The target is a YfbM family protein.

Target sequence: MSLYFHLRAVPPPALRNSATWFQRLFEDDWDTVRRRLDRHLDEMLDQRYADQHALYAGQAQDGPQADVVLGGRPVTHPVPEHPPFLILTAAQVTRVADYLGSTGFETLWRALPATAPPEPEVHSILAAAHRDLTAFYTRTAKYGDAVVKCLLR

Starting binder sequence: MSNNKIVTEEEFEKIIKELKELYEAVKDAKDDSDDDDVKEALEELIAAIILVIYLLKYAYKKGNNYIFNLILSVGKSKLKKYYEKVLKKIKK

Backbone model:
Amino acid sequence: MSLYFHLRAVPPPALRNSATWFQRLFEDDWDTVRRRLDRHLDEMLDQRYADQHALYAGQAQDGPQADVVLGGRPVTHPVPEHPPFLILTAAQVTRVADYLGSTGFETLWRALPATAPPEPEVHSILAAAHRDLTAFYTRTAKYGDAVVKCLLR
Amino acid sequence: MSNNKIVTEEEFEKIIKELKELYEAVKDAKDDSDDDDVKEALEELIAAIILVIYLLKYAYKKGNNYIFNLILSVGKSKLKKYYEKVLKKIKK
Repeated sequence: MSLYFHLRAVPPPALRNSATWFQRLFEDDWDTVRRRLDRHLDEMLDQRYADQHALYAGQAQDGPQADVVLGGRPVTHPVPEHPPFLILTAAQVTRVADYLGSTGFETLWRALPATAPPEPEVHSILAAAHRDLTAFYTRTAKYGDAVVKCLLR
Repeated sequence: MSNNKIVTEEEFEKIIKELKELYEAVKDAKDDSDDDDVKEALEELIAAIILVIYLLKYAYKKGNNYIFNLILSVGKSKLKKYYEKVLKKIKK
């Protein structure tokens, strides 16, 4: 069962790399990965990543709201039946950064359906993740980078 | 939105079974194809099916009916889009 959802900024040409290259990006130790990338931007969401997705996307199937967490083009994982990697192009990253930069957390929170009443700790968790994702995407977009995402075990 | 609908074990197992059957059918279609563009589109559909199965299992195990039904609704629509992409490659 996946406990975390990991996002890493990569140069756009890296999106053409093999699924094995993506696997090593997340499985190699951080010092090894840092030597291969000019920029070392990443973000990790805890076990509430699906709640974070719902916060932005609701029922949306595409667009920047859907791309923040669970969106992106799927790339089959080298290990059978492991969840795929998800990739966003630099253009998609820019649109996500613009969306997050224009969107306040309290506006998103108030828009959640009443049928999912929040616990107080959920509010603080989602708010912190929103702040961290906004910083990550803004920095990533500034460098013109793409994003690769992985559901970690 | 019907995301608060209670998900029974019977409904969950039926949905997973249907998705696994789709996965196997799409995998067989990819193995049978000799068109690289069709194979690539089928590979993306395969990856999407795996993701939907994974997320539904995750949401069901956590007992979160809201998230489960959201993933199911969005997942069905995304799988339809990938399927239509495959059909366009076949017809080119």

All structures and binding outcomes described here come from computational prediction, and none has been measured.

## Trial 1: binder position 15

The swap I15→T leaves predicted binding about the same. This position in the binder's first helix has no consistent contact with the target as either isoleucine or threonine. A hydrogen bond from binder S73 to target Q59 disappears elsewhere, at no evident cost. The starting design remains the parent sequence.

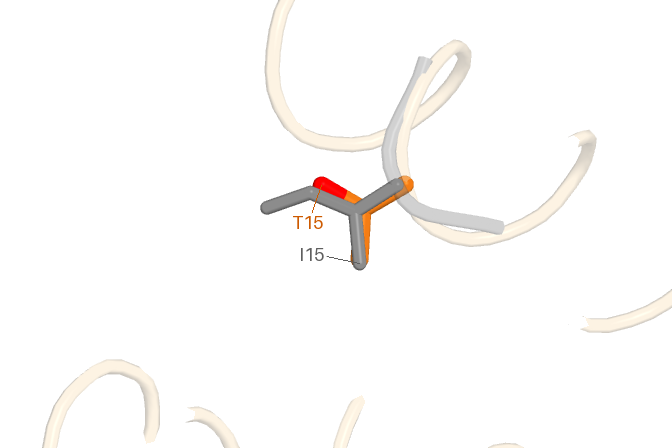
Close-up of I15→T, with the old side chain in gray and the new one in orange; target residues, blue in these views, are too distant to appear here. These views use one predicted model apiece and draw its polar contacts as dashes; the text counts only contacts that most of the models share.

## Trial 2: binder position 74

The swap V74→Q is predicted to strengthen binding. In the binder's third helix, valine rests against target Q59 and Q61. Glutamine instead hydrogen-bonds to target H53 and the backbone of A60. Its longer, polar side chain probably suits this spot because it reaches partners that valine cannot bond with. The gain comes even though binder L70 and S73 lose contact with target Q59, and binder A47 with target P84. Q74 enters the parent sequence.

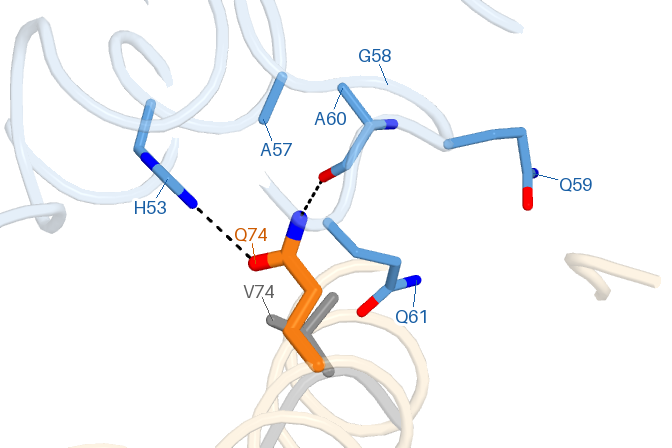
V74→Q beside target H53, A57, G58, Q59, A60 and Q61.

## Trial 3: binder position 82

With Y82→W, the design performs on a par with the parent sequence in silico. Both aromatic side chains lie against target P74 from the third helix, so the larger ring system seems to do the same job. New contacts elsewhere, including a hydrogen bond from binder Q74 to the backbone of target A57, bring no clear benefit. Y82 stays.

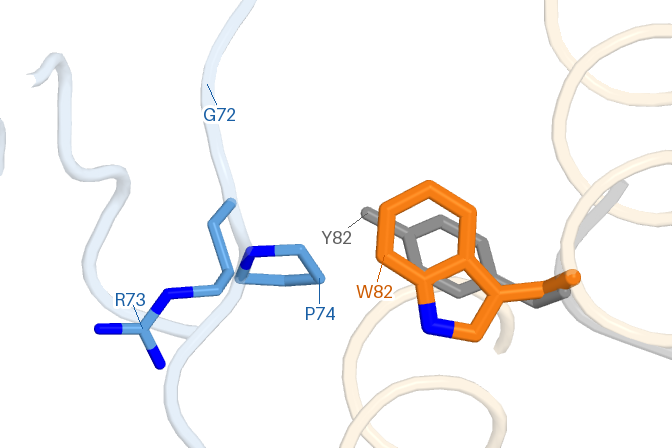
Y82→W with target G72, R73 and P74.

## Trial 4: binder position 47

The swap A47→V is expected to hurt binding severely. In the parent sequence, this alanine in the second helix fits against target P74, V75 and T76. With valine, the complex cannot be modelled with confidence, so there are no reliable new contacts to compare. A likely explanation is that the site has room for a methyl group but not for a branched side chain, which would hold the helix away from the target. A47 is kept.

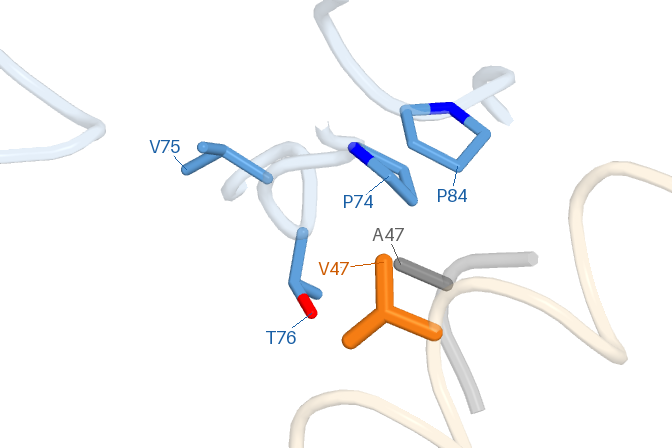
A47→V among target P74, V75, T76 and P84.

## Trial 5: binder position 77

The S77→Y variant outperforms the parent sequence in silico. Serine, in the third helix, touches only target Q61. Tyrosine keeps that contact and extends to target D62, both packing against it and forming a hydrogen bond. A broad ring with a polar tip plausibly suits this polar loop by covering more of it while still offering a bonding partner.

Other contacts appear too and may share in the gain: binder I50 meets target P84, and binder Y54 and S73 hydrogen-bond to target S2 and Q61, respectively. Y77 joins Q74 in the parent sequence.

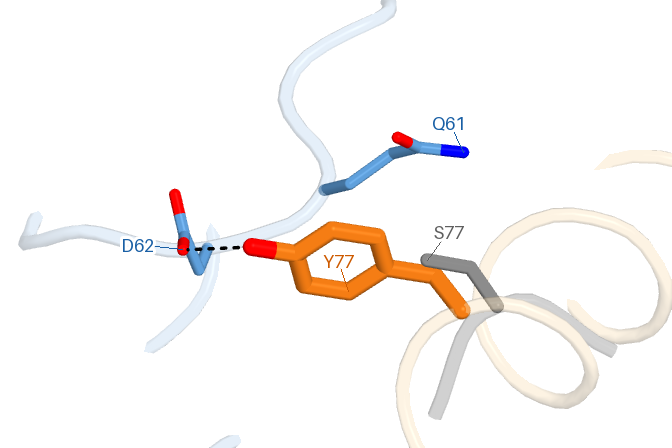
S77→Y next to target Q61 and D62.

## Trial 6: binder position 64

The swap N64→R makes no clear difference to predicted binding. Asparagine in this binder loop only grazes target D51, whereas arginine forms a salt bridge with it. The charges are complementary, but the cost of shedding water and restraining a long side chain may cancel the attraction. The parent sequence retains N64.

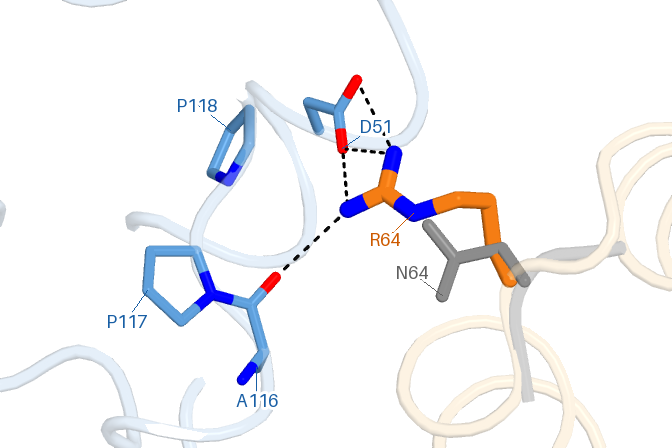
N64→R near target D51, A116, P117 and P118.

## Trial 7: binder position 50

The swap I50→M is expected neither to help nor to hurt. Isoleucine and methionine both contact target P84 from the second helix, suggesting that this proline accepts either a branched or a flexible nonpolar partner. Binder A47 also gains contact with P84, while binder Y54 loses a hydrogen bond to target S2. The swap is not carried forward.

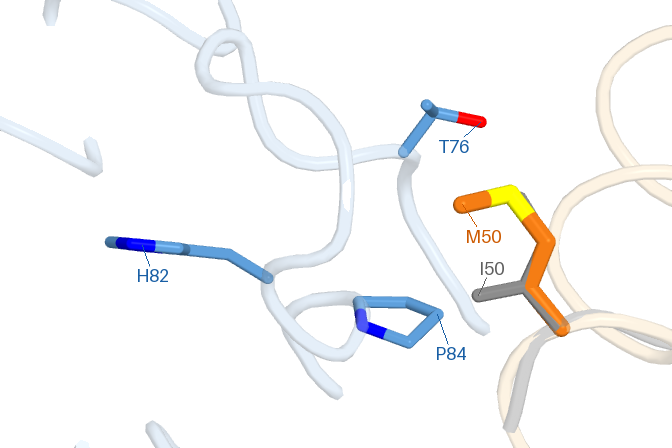
I50→M with target T76, H82 and P84.

## Trial 8: binder position 23

The Y23→K variant is about level with the parent sequence in silico. Tyrosine in the first helix has no lasting contact with the target, while lysine reaches target E81 to make a salt bridge. Meanwhile, binder A47, I50 and Y54 lose packing against target V75, P84 and S2, respectively. These losses may offset the new charge pair, or the pair may simply be worth little. Y23 remains.

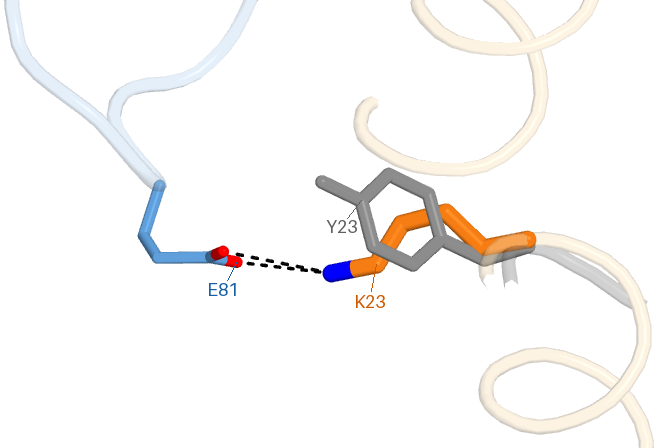
Y23→K and target E81.

## Trial 9: binder position 67

After I67→V, predicted binding is essentially unchanged. Valine preserves the contact that isoleucine makes from the third helix to target A50, so the extra carbon of isoleucine appears dispensable. Binder N64 picks up a hydrogen bond to target D51, and binder Y54 gives one up at target S2. The parent sequence keeps I67.

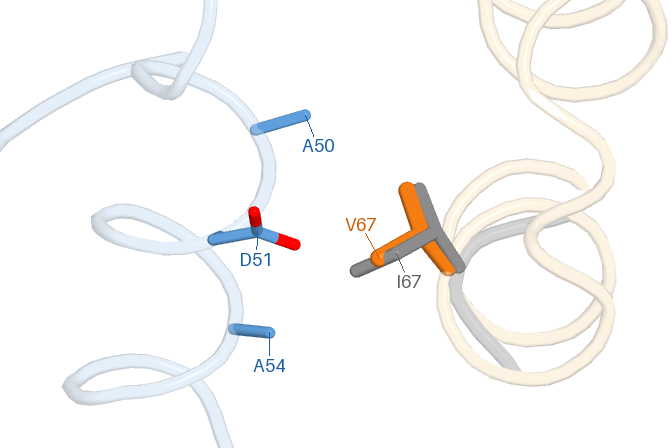
I67→V facing target A50, D51 and A54.

## Trial 10: binder position 3

The swap N3→L has a neutral predicted effect. The residue lies in the loop at the binder's N terminus and only brushes target Q59, whether it is asparagine or leucine. With so little surface in contact, added hydrophobicity probably has nothing to act on. N3 is retained.

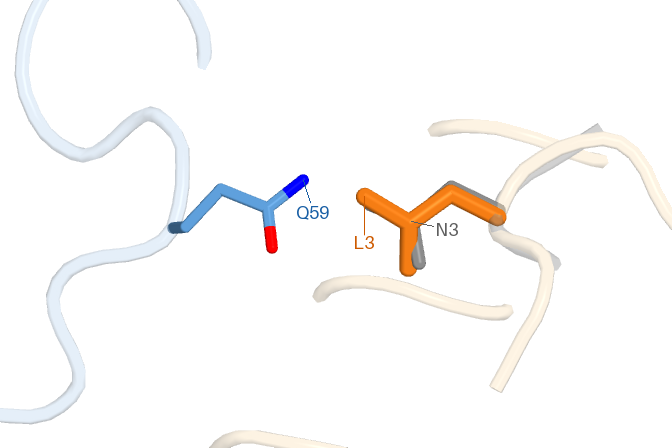
N3→L near target Q59.

## Trial 11: binder position 54

With Y54→F, binding is predicted to hold steady. Tyrosine in the second helix hydrogen-bonds to target S2, including its backbone, and packs against S2, P83 and L151. Phenylalanine lacks the hydroxyl and loses the bonds, but stays on target P83 and L151 and adds contact with target L3. Ring packing therefore seems to matter more than the hydroxyl, in line with other variants that lose bonding to S2 without evident penalty. Y54 stays in place.

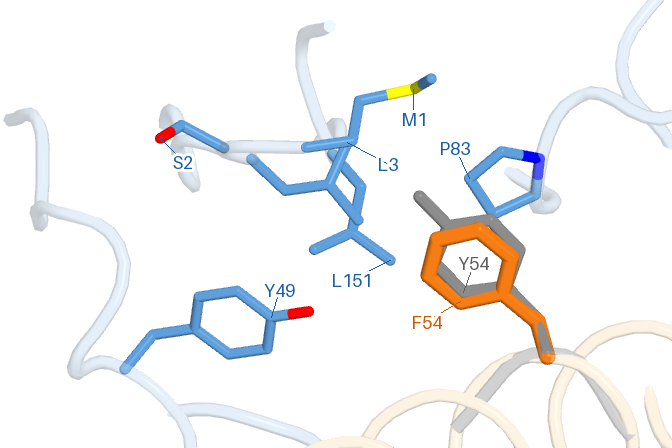
Y54→F surrounded by target M1, S2, L3, Y49, P83 and L151.

## Trial 12: binder position 4

The N4→M variant performs much like the parent sequence in silico. Asparagine in the N-terminal loop both touches target T115 and hydrogen-bonds to it, whereas methionine keeps only the packing. Binder Y54 also loses a hydrogen bond to target S2. The bond to T115 appears to contribute little, perhaps because water can readily replace it. The swap is dropped.

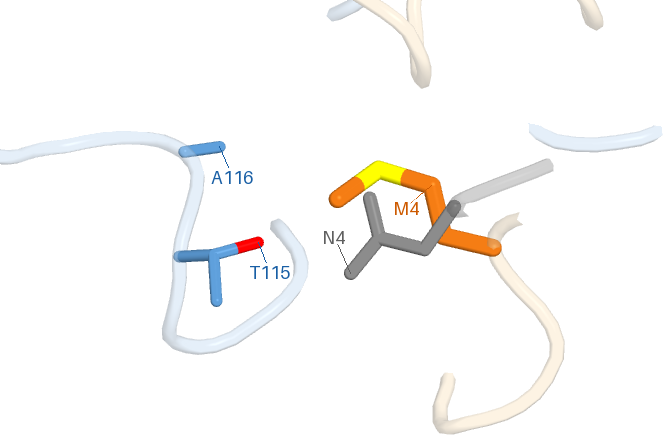
N4→M alongside target T115 and A116.

## Trial 13: binder position 51

The swap L51→Y yields no appreciable change in predicted binding. Leucine in the second helix sits against target P84 and L86. Tyrosine keeps both, reaches target L70 and L151, and hydrogen-bonds to the backbone of L70. This hydrophobic patch thus seems to have room for a ring. Binder I50 loses its contact with target P84, which may partly explain why the wider reach brings no advantage. L51 is kept.

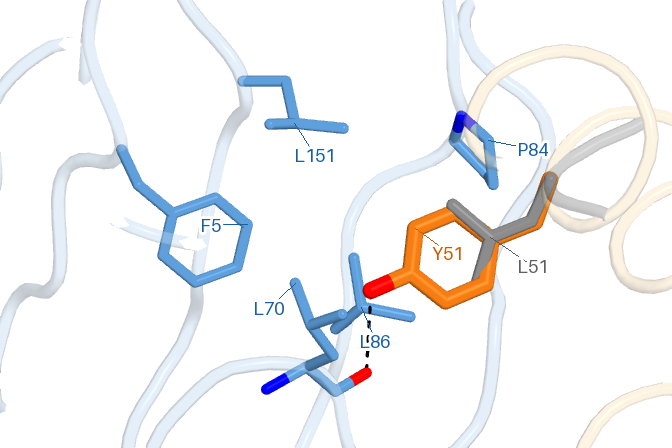
L51→Y among target F5, L70, P84, L86 and L151.

## Trial 14: binder position 61

For K61→W, the predicted outcome is a near tie with the parent sequence. Lysine in the second helix makes only glancing contact with target M1, while tryptophan packs against it. Chain ends are often mobile, so this methionine may offer too little support for a large ring to be useful. K61 remains.

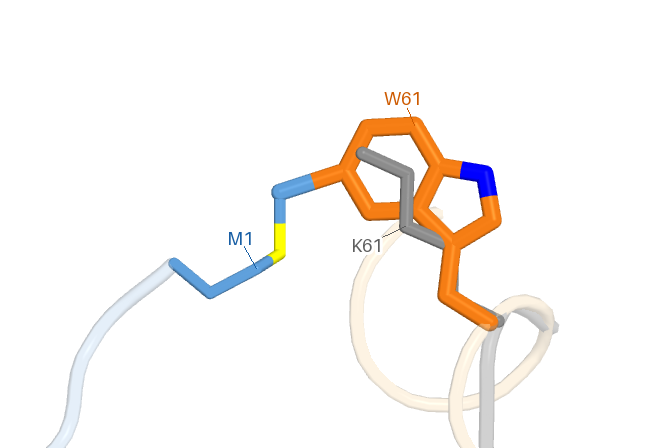
K61→W beside target M1.

## Trial 15: binder position 73

The swap S73→T is not expected to shift binding either way. Serine in the third helix hydrogen-bonds to target Q61, whereas threonine, despite also carrying a hydroxyl, makes only marginal contact. That bond appears dispensable, possibly because neighboring binder Q74 and Y77 already hold the same target loop. The parent sequence keeps S73.

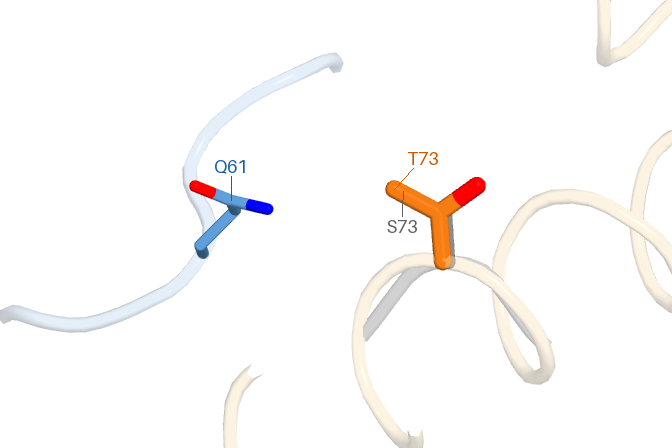
S73→T next to target Q61.

## The resulting design

The best design overall carries V74→Q/S77→Y. It far outperforms the starting design in silico, and its interface is modelled with confidence.

Final binder sequence: MSNNKIVTEEEFEKIIKELKELYEAVKDAKDDSDDDDVKEALEELIAAIILVIYLLKYAYKKGNNYIFNLILSQGKYKLKKYYEKVLKKIKK

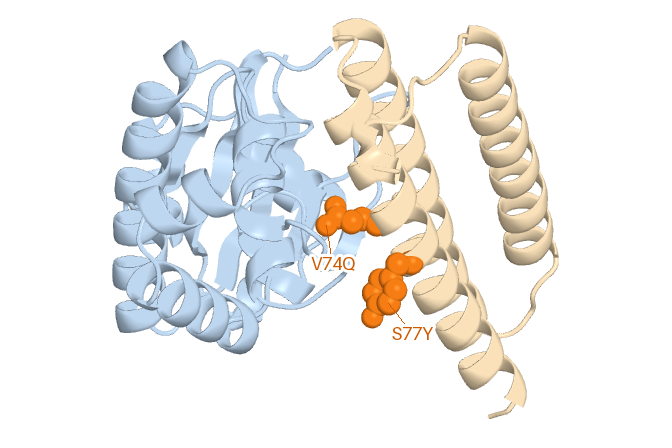
The whole final complex, with the target in pale blue, the binder in pale orange and the side chains that differ from the start as orange spheres.

## What the predictions favor

The predicted gains come from the binder's third helix, where it meets target H53 and the loop from A60 to D62. Here the predictions favor side chains with both reach and hydrogen-bonding ability: glutamine at binder position 74 and tyrosine at 77.

The second helix supplies a largely nonpolar contact surface. The predictions favor keeping alanine at binder position 47, against target P74 to T76, where even valine is expected to hurt severely. Nearby binder positions are more tolerant. Position 50 accepts isoleucine or methionine on target P84, position 51 leucine or tyrosine on P84 and L86, and position 54 tyrosine or phenylalanine on P83 and L151. In the third helix, either isoleucine or valine serves at 67 against target A50, and either tyrosine or tryptophan at 82 against target P74.

The final model also pairs binder E44 with target R73 and binder K81 with target D62 in salt bridges. Binder E43 hydrogen-bonds to target T76, and binder Y58 to the backbone of target Q47, while binder L55, Y66 and L70 add packing. These positions are untested, so their individual importance is unknown.

The main thing to avoid is added bulk at binder position 47. The predictions also give no clear reward for new salt bridges from binder positions 23 and 64, or for hydrophobic side chains at the lightly engaged positions 3, 4 and 61. They favor a close-fitting second helix, combined with long, hydrogen-bonding side chains directed at the target's polar loop.